# Reading the interface between a minibinder and a DUF695 protein

The target was a DUF695 domain-containing protein from the Bacteroidota/Chlorobiota group, and the sequence used may represent just one domain. The site was a patch of strands and adjoining loops, with aromatic and aliphatic side chains lying among charged and polar ones.

Target sequence: MKIDKYLLKSECSFIIFEFISEGPKGNIHKVIHFQKTNQPRVFNLAFGDKNLDTGDIDDLAISNNNDGEKVLATVVSAVYAFFEKHPDSFVYATGSTKSRTRLYRMGITKYYGEMVADFYLYGRTDDGFQEFELNKDYIGFLAQRKFN

Starting 93-residue minibinder: SDKNFSRRDRRQLRRIKRLLRRMKRAVRRYQRYGRERDRRLIERLWRRIARILARIIADEGSALGKYLRKNFAGNPEVVIPFWFEKVMNSDED

Predicted complex (target, then binder):
Amino acid sequence: MKIDKYLLKSECSFIIFEFISEGPKGNIHKVIHFQKTNQPRVFNLAFGDKNLDTGDIDDLAISNNNDGEKVLATVVSAVYAFFEKHPDSFVYATGSTKSRTRLYRMGITKYYGEMVADFYLYGRTDDGFQEFELNKDYIGFLAQRKFN
Amino acid sequence: SDKNFSRRDRRQLRRIKRLLRRMKRAVRRYQRYGRERDRRLIERLWRRIARILARIIADEGSALGKYLRKNFAGNPEVVIPFWFEKVMNSDED
Repeated sequence: MKIDKYLLKSECSFIIFEFISEGPKGNIHKVIHFQKTNQPRVFNLAFGDKNLDTGDIDDLAISNNNDGEKVLATVVSAVYAFFEKHPDSFVYATGSTKSRTRLYRMGITKYYGEMVADFYLYGRTDDGFQEFELNKDYIGFLAQRKFN
Repeated sequence: SDKNFSRRDRRQLRRIKRLLRRMKRAVRRYQRYGRERDRRLIERLWRRIARILARIIADEGSALGKYLRKNFAGNPEVVIPFWFEKVMNSDED
């Protein structure tokens, strides 16, 4: 990926990624966490502002530093890095709000041409996981790395 | 209901449900004790369920196969996490 993005900091397992968003609101600490779930092989993507007192993710509000494109590129690069260490896993993403879910759909849509070469992409419906289609609403999103 | 499955399909659903319950118990043991034998069992059960699903999906005459092709892109690997979530959220063991 050759798109303008922030520098990611992580640990050797590539489960937690941090970066600093820079813009009109100053430096905003961001965290991307691939959270282990009770489902084997399934990790939940959590993204938001880092609470500097607790280290927890605030995923109910996303601070905006006029850098949405750069932030999305950074999250996509974290997904690629995660799958380098966890190639047999699934990444599930849904928002706690409609706004958060729409953000994930926008990210997948923006990078669709690139991502479908490398991932199987699915949209969650009431009845299953359908192949992701542009301009269609879903409850959530599931990704699995392709083995070329 | 929209699921007017044959007797054969219903038997396979019951078999898959039993295997998913076994996987639920193995996942809970693995989360608690970290034993390698439970991790291996989870992987074996996953593969076994995927093989059953693949045969159903390949059966063009199966109503269950048609359902899985429509709702899961004909991919056994994504059926399992969707159905397993329901099993994990159930009180049945």

All structures and binding effects described here were predicted by computation, and none is an experimental finding.

The binder laid helix 4 across the site, while helices 1 and 2 met target Pro40 and helix 3 made a backbone hydrogen bond to target Phe129. At each step, a script made changes to the best design so far, called the parent.

## 1. E85Q

Binder Glu85, on helix 4, formed a salt bridge with target Arg124. The E85Q variant was built from the starting design and was predicted to be much the weaker binder.

It could not be placed reliably on the target. Glutamine keeps roughly the shape of glutamate without its charge, so the charge pairing was probably an important anchor.

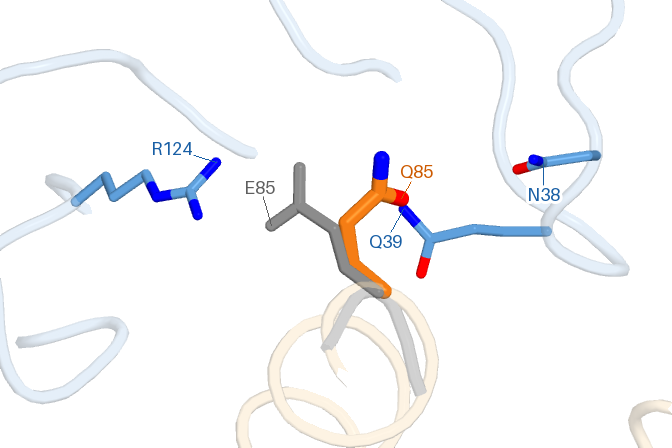
E85Q laid onto the parent's pose, with the old side chain in gray, the new one in orange, and target Asn38, Gln39 and Arg124 in blue. The close-ups each come from a single predicted structure, whose polar contacts are dashed; the text follows the consensus of the predictions, so the two can differ.

## 2. E77K+E85R

Both changes reversed charges on helix 4, where binder Glu77 paired with target Arg41 and binder Glu85 with target Arg124. When the variant was compared with the parent, its predicted binding was judged far worse.

No dependable pose emerged. Positive side chains facing these arginines would be expected to turn attraction into repulsion.

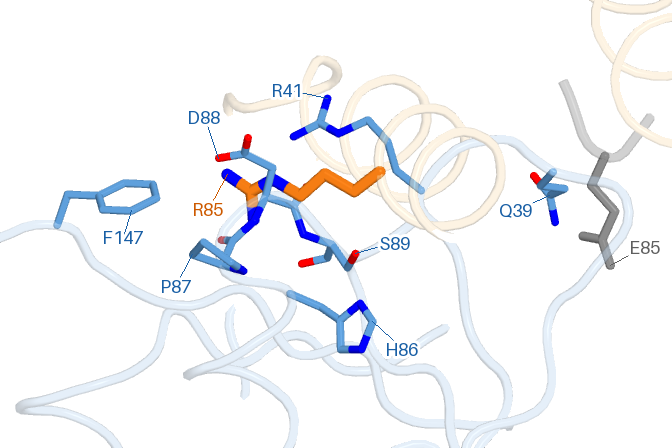
E85R laid onto the parent's pose, with target residues including Gln39, Arg41, His86 and Asp88.

## 3. K70R+A73V+F84W

Binder Lys70 on helix 3 grazed target Gln130, and Ala73 in the following loop brushed target Tyr122, Phe129 and Glu131. Phe84 on helix 4 rested against target Gln39 and Pro40. The binder with K70R+A73V+F84W was a far weaker predicted hit than the parent.

Its position on the target was uncertain. Every replacement was larger, so crowding was plausible, but no single change could be blamed.

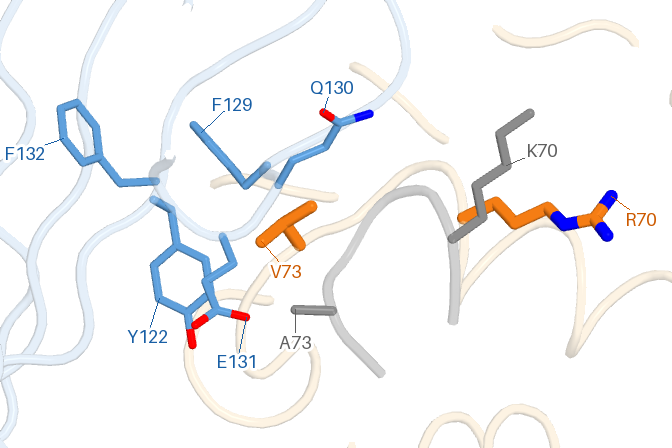
A73V and K70R laid onto the parent's pose, with target Tyr122, Phe129, Gln130 and Glu131.

## 4. V78I+F82I+M88L

Along binder helix 4, Val78 sat against target Tyr122, Phe129 and Leu142, Phe82 covered target Asp127, Gly128 and Phe129, and Met88 met target Asn38. The binder bearing V78I+F82I+M88L was modelled as sticking far worse than the parent.

The pose shifted. Binder Ile78 now touched target Phe90, Tyr122 and Leu142, Ile82 touched target Tyr122, Phe129 and Leu142, and Leu88 moved to target Gln39. New contacts formed with target Arg41 and Tyr120, but helix 3 lost its hold on target residues 127–129, including the backbone hydrogen bond. Since all the replacements were hydrophobic, shape apparently mattered too.

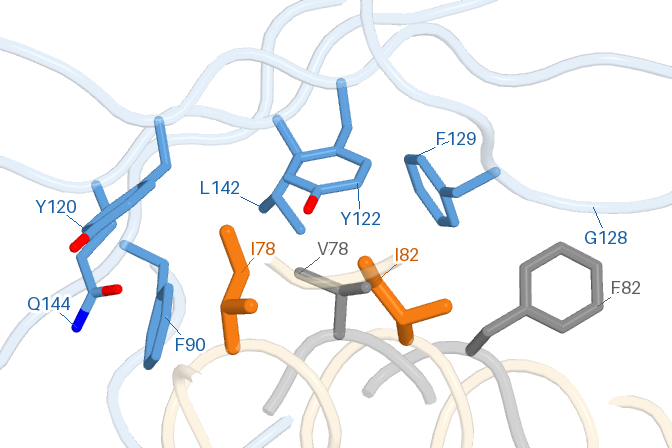
V78I and F82I, with target Phe90, Tyr120, Tyr122, Phe129 and Leu142.

## 5. A54R+Y67S

Binder Ala54 on helix 2 had no persistent target contact, and Tyr67 on helix 3 only skimmed target Asp127. A54R+Y67S was a predicted gain for binding, and the variant became the parent.

Neither new residue engaged the target steadily, so the contacts did not explain the improvement.

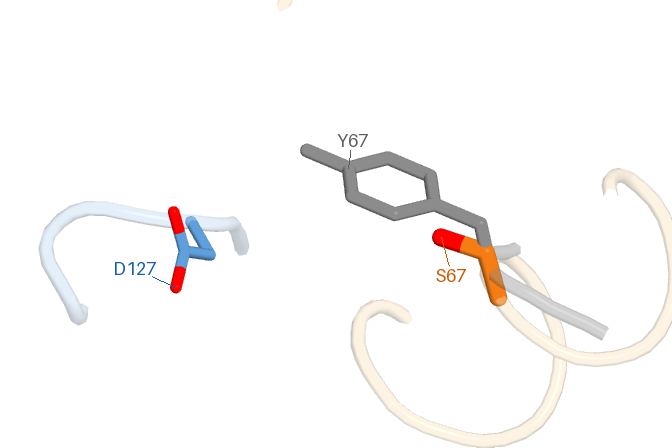
Y67S, with target Asp127.

## 6. W46K+F84K

Binder Trp46 on helix 2 lay against target Pro40, Arg41 and Phe90, while binder Phe84 covered target Gln39 and Pro40. Built from the new parent, the W46K+F84K variant was computed to be by far the weaker binder.

It found no convincing placement. Lysines probably could not replace the broad rings around target Pro40, and they may also have been repelled by target Arg41.

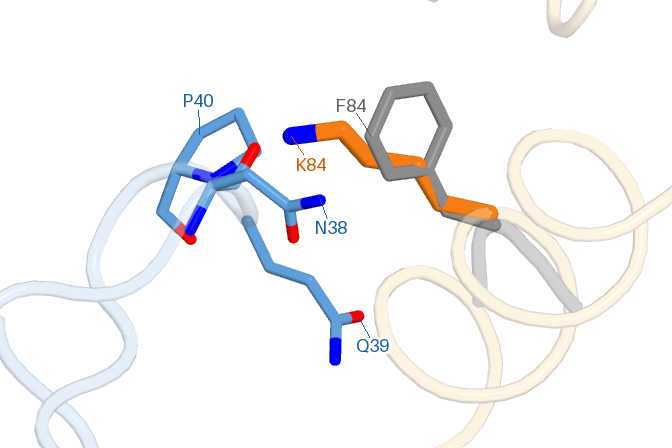
F84K laid onto the parent's pose, with target Asn38, Gln39 and Pro40.

## 7. K70E+F72N+A73S

In this parent, binder Phe72 on helix 3 leaned on target Gly128 and Phe129. Binder Lys70 lightly touched target Gln130, and binder Ala73 grazed target Tyr122, Phe129 and Glu131. Set against the parent, the variant's modelled binding was judged far worse.

The pose was too uncertain to read contacts from. Losing the ring over the target's glycine was one plausible cause, though it was not tested alone.

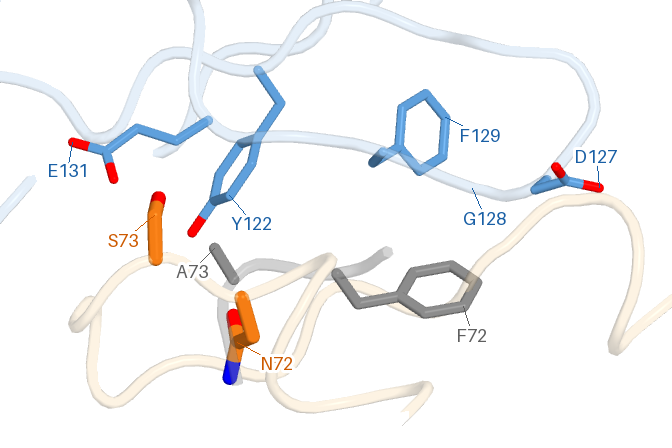
F72N and A73S laid onto the parent's pose, with target Tyr122, Gly128, Phe129 and Glu131.

## 8. P81V

Binder Pro81, within helix 4, made only glancing contact with target Gln39 and Val42. The binder bearing P81V was predicted to stick better than the parent, and the change was kept.

Binder Val81 nestled against target Val42 and Phe90, and its backbone hydrogen-bonded to target Gln39. Binder Glu77 also gained a hydrogen bond to target Gln144, and binder Glu85 settled against target Gln39. Valine probably filled this hydrophobic spot better, and removing a proline may have let the helix sit more regularly.

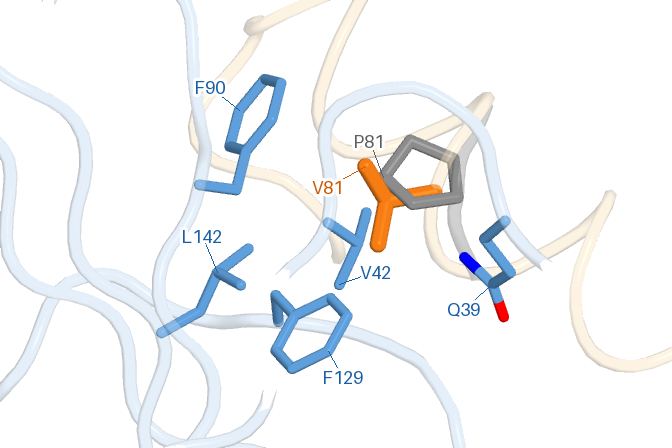
P81V, with target Gln39, Val42, Phe90, Phe129 and Leu142.

## 9. Y30E+E43Q+G61D

Binder Tyr30 on helix 1, Glu43 on helix 2 and Gly61 in a loop all lacked lasting contact with the target. Y30E+E43Q+G61D was a computed gain for binding, and all three changes were carried forward.

The replacements made no steady contact either, leaving the gain unexplained at the interface. An indirect effect on the fold or charge of this arginine-rich binder was possible.

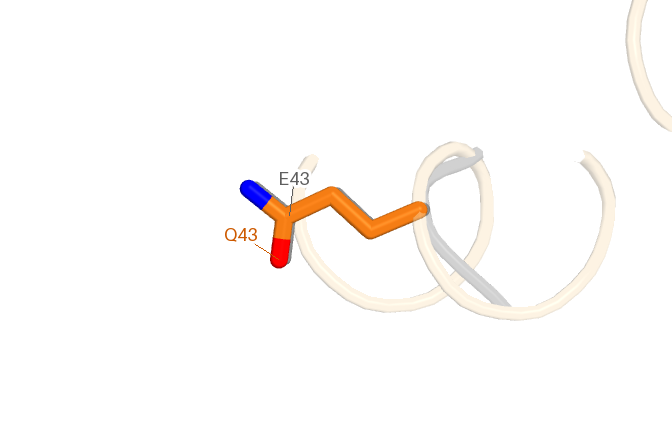
E43Q, with no target residue near enough to be drawn.

## 10. W46L+A73N+F82Y

Binder Trp46 contacted target Pro40, Arg41 and Phe90, binder Ala73 now rested on target Tyr122, and binder Phe82 covered target residues 127–129. With W46L+A73N+F82Y, the binder was a much weaker predicted hit than the parent.

Binder Tyr82 kept the ring's packing and added a hydrogen bond to the backbone of target Asp126. However, binder Leu46 and Asn73 scarcely reached the target, and binder Glu85 stopped packing against target Gln39. The lost packing may have outweighed the new bond.

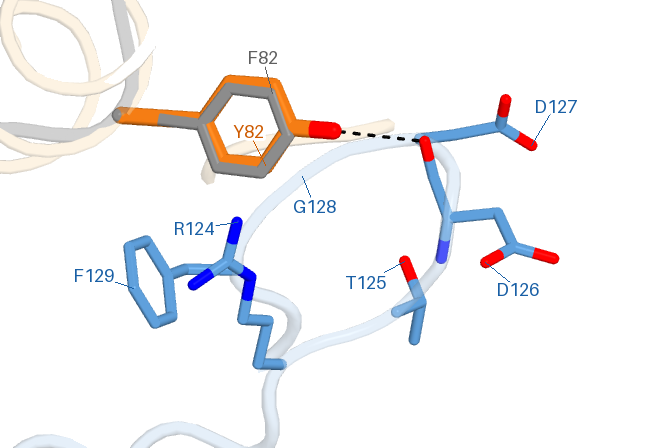
F82Y, with the target stretch from Arg124 to Phe129.

## 11. A73R+E77M

Binder Ala73 touched target Tyr122, while binder Glu77 engaged target Arg41 by a salt bridge, Gln144 by a hydrogen bond and Phe90 by packing. The A73R+E77M variant, made from the parent, was predicted to be much the weaker binder.

Binder Arg73 stayed on target Tyr122 and added a salt bridge to target Glu131, but binder Met77 retained only target Phe90. Binder Trp46 and Phe84 each lost some packing as well. The new charge pair seemingly could not make up for these losses.

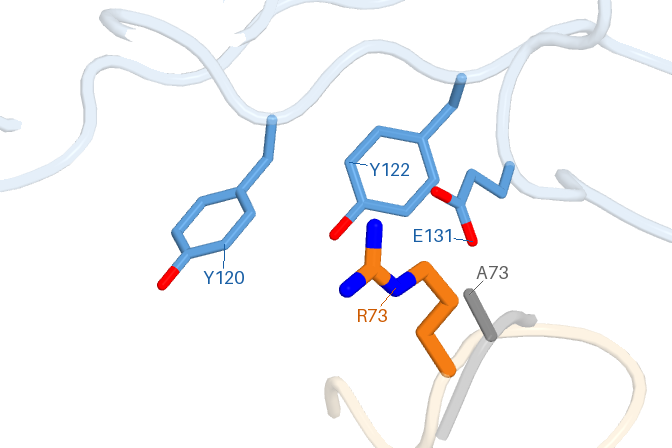
A73R, with target Tyr120, Tyr122 and Glu131.

## 12. F72Y+E77A+F84I

Binder Phe72 lay on target Gly128, binder Glu77 met target Arg41, Phe90 and Gln144, and binder Phe84 covered target Gln39 and Pro40. Compared with the parent, the variant's computed binding was judged far worse.

Binder Tyr72 added a hydrogen bond to the backbone of target Asp127, and binder Ile84 kept the old partners. Binder Ala77 touched only target Phe90, while binder Asn71 and Val78 lost target Asp127 and Leu142, respectively. The missing carboxylate was a likely contributor.

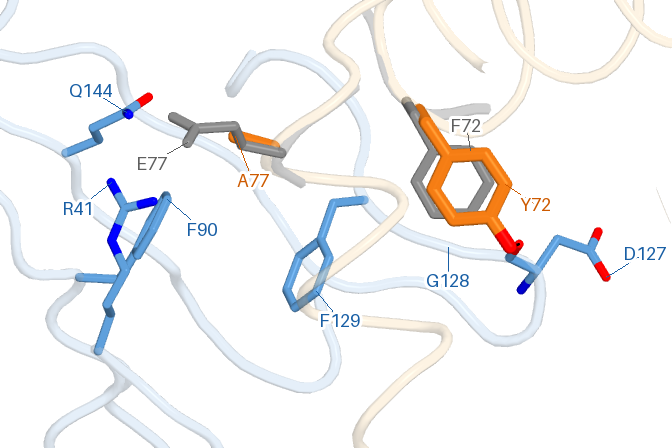
F72Y and E77A, with target Arg41, Phe90, Asp127, Gly128 and Gln144.

## 13. E77F+V78I+V81I

On binder helix 4, Glu77 held target Arg41, Phe90 and Gln144, Val78 met target Tyr122, Phe129 and Leu142, and Val81 met target Gln39, Val42 and Phe90. The binder with E77F+V78I+V81I came out as a far weaker predicted hit than the parent.

Both isoleucines kept the valines' contacts, and binder Ile81 also reached target Phe129 and Leu142. Binder Phe77 kept only target Phe90. Contacts rearranged elsewhere, with binder Val27 and Phe84 both leaving target Pro40. Extra hydrophobic bulk appeared to be a poor substitute for the glutamate's polar bonds.

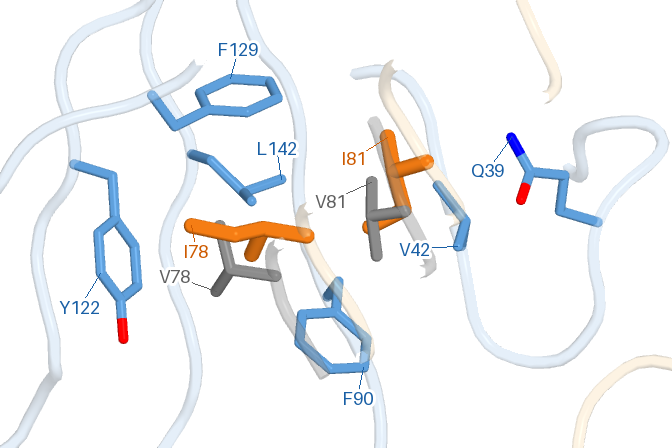
V81I and V78I, with target Gln39, Val42, Phe90, Tyr122, Phe129 and Leu142.

## 14. F72W+M88L

Binder Phe72 sat over target Gly128, and binder Met88 touched target Asn38. The binder bearing F72W+M88L was predicted to stick less well than the parent.

Binder Trp72 extended its packing to target Phe129, binder Leu88 added target Gln39, and binder Gln31 hydrogen-bonded to target Asn38. However, binder Asn71 lost target Asp127 and its backbone bond to target Phe129, and binder Ala73 left target Tyr122. The larger ring may have displaced its neighbours, although that backbone bond also vanished in step 4, which shared M88L.

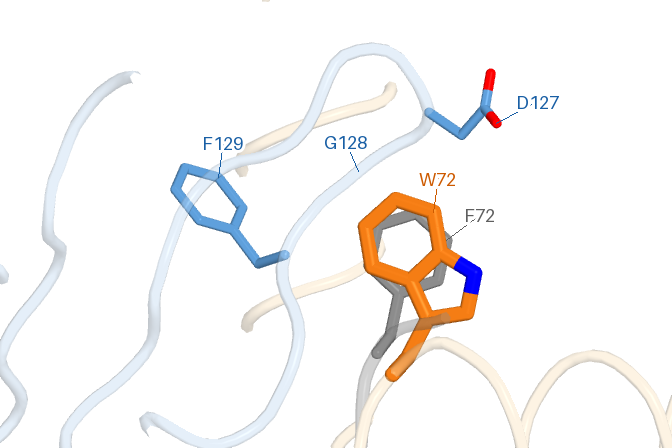
F72W, with target Asp127, Gly128 and Phe129.

## 15. A73V+E77D

This step enlarged binder Ala73, beside target Tyr122, and shortened binder Glu77, which contacted target Arg41, Phe90 and Gln144. A73V+E77D was a predicted loss for binding.

Binder Val73 added packing against target Gln130 and Glu131. Binder Asp77 preserved the salt bridge and packing but lacked the hydrogen bond to target Gln144, perhaps for want of reach. The retained charge may explain why the loss was milder than in steps 11 to 13.

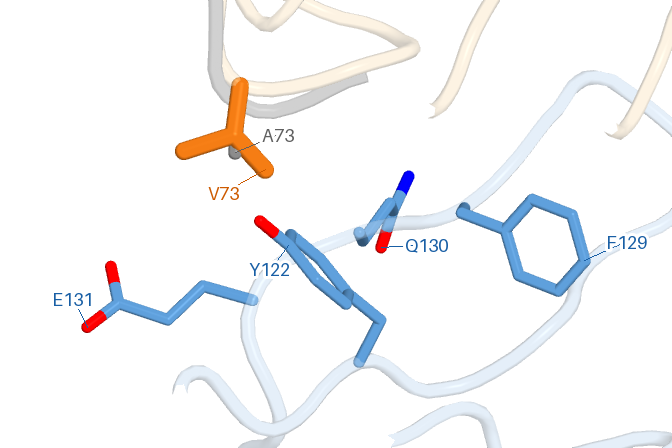
A73V, with target Tyr122, Phe129, Gln130 and Glu131.

## 16. E77R

Here binder Glu77, the partner of target Arg41, Phe90 and Gln144, was changed alone. Built from the parent, the E77R variant was modelled as a far weaker binder.

Binder Arg77 kept only its packing against target Phe90. Binder Trp46, Ala73 and Asn75 also lost their contacts with target Pro40, Tyr122 and Gln144, respectively. Replacing a salt bridge with like charges probably loosened the surrounding interface, consistent with the large predicted loss in every variant lacking an acid here.

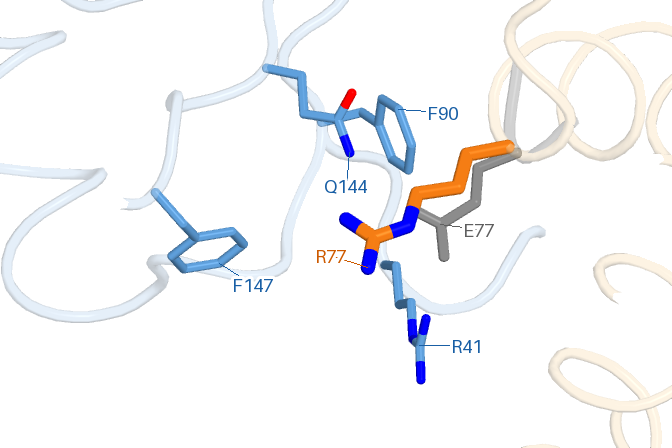
E77R, with target Arg41, Phe90, Gln144 and Phe147.

## The final design and what the target wants

The best design was the one from step 9, carrying Y30E+E43Q+A54R+G61D+Y67S+P81V. It was predicted to bind far better than the start, with a confidently modelled interface.

Final sequence: SDKNFSRRDRRQLRRIKRLLRRMKRAVRREQRYGRERDRRLIQRLWRRIARILRRIIADEDSALGKSLRKNFAGNPEVVIVFWFEKVMNSDED

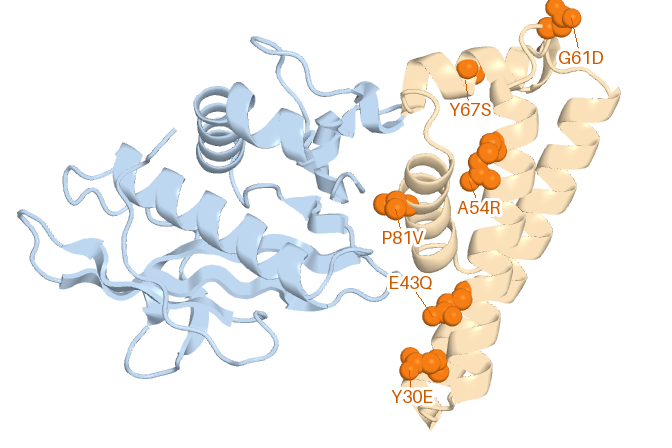
The whole final complex, with the target in pale blue, the binder in pale orange and the side chains that differ from the start as orange spheres.

The predictions favored glutamates at binder positions 77 and 85, facing target Arg41 and Arg124, and single changes supported both. Between them, they favored compact hydrophobic side chains, Val78 and Val81, against target Val42, Phe90, Tyr122, Phe129 and Leu142. P81V was the only improvement traceable to one change. The others came in groups, at positions without steady target contact.

Around this centre, the favored binder placed Trp46 and Phe84, supported by Val27 and Ile42, against target Pro40. It laid Phe72 and Phe82 over target Gly128 and its neighbours, and kept Met88 against target Asn38 and a small Ala73 against target Tyr122. Evidence for these aromatic and flanking residues was less direct, because they were changed only in combinations or not at all. Hydrogen bonds from the backbone of binder Asn71 to target Phe129, and from binder Asn75 to target Tyr122 and Gln144, completed the interface.

The predictions argued against neutralizing or reversing either acid, trading the contacting rings for smaller or charged side chains, and adding bulk around binder positions 72 and 73. New peripheral contacts did not rescue predicted binding when the established salt bridges, packing or backbone pairing were lost.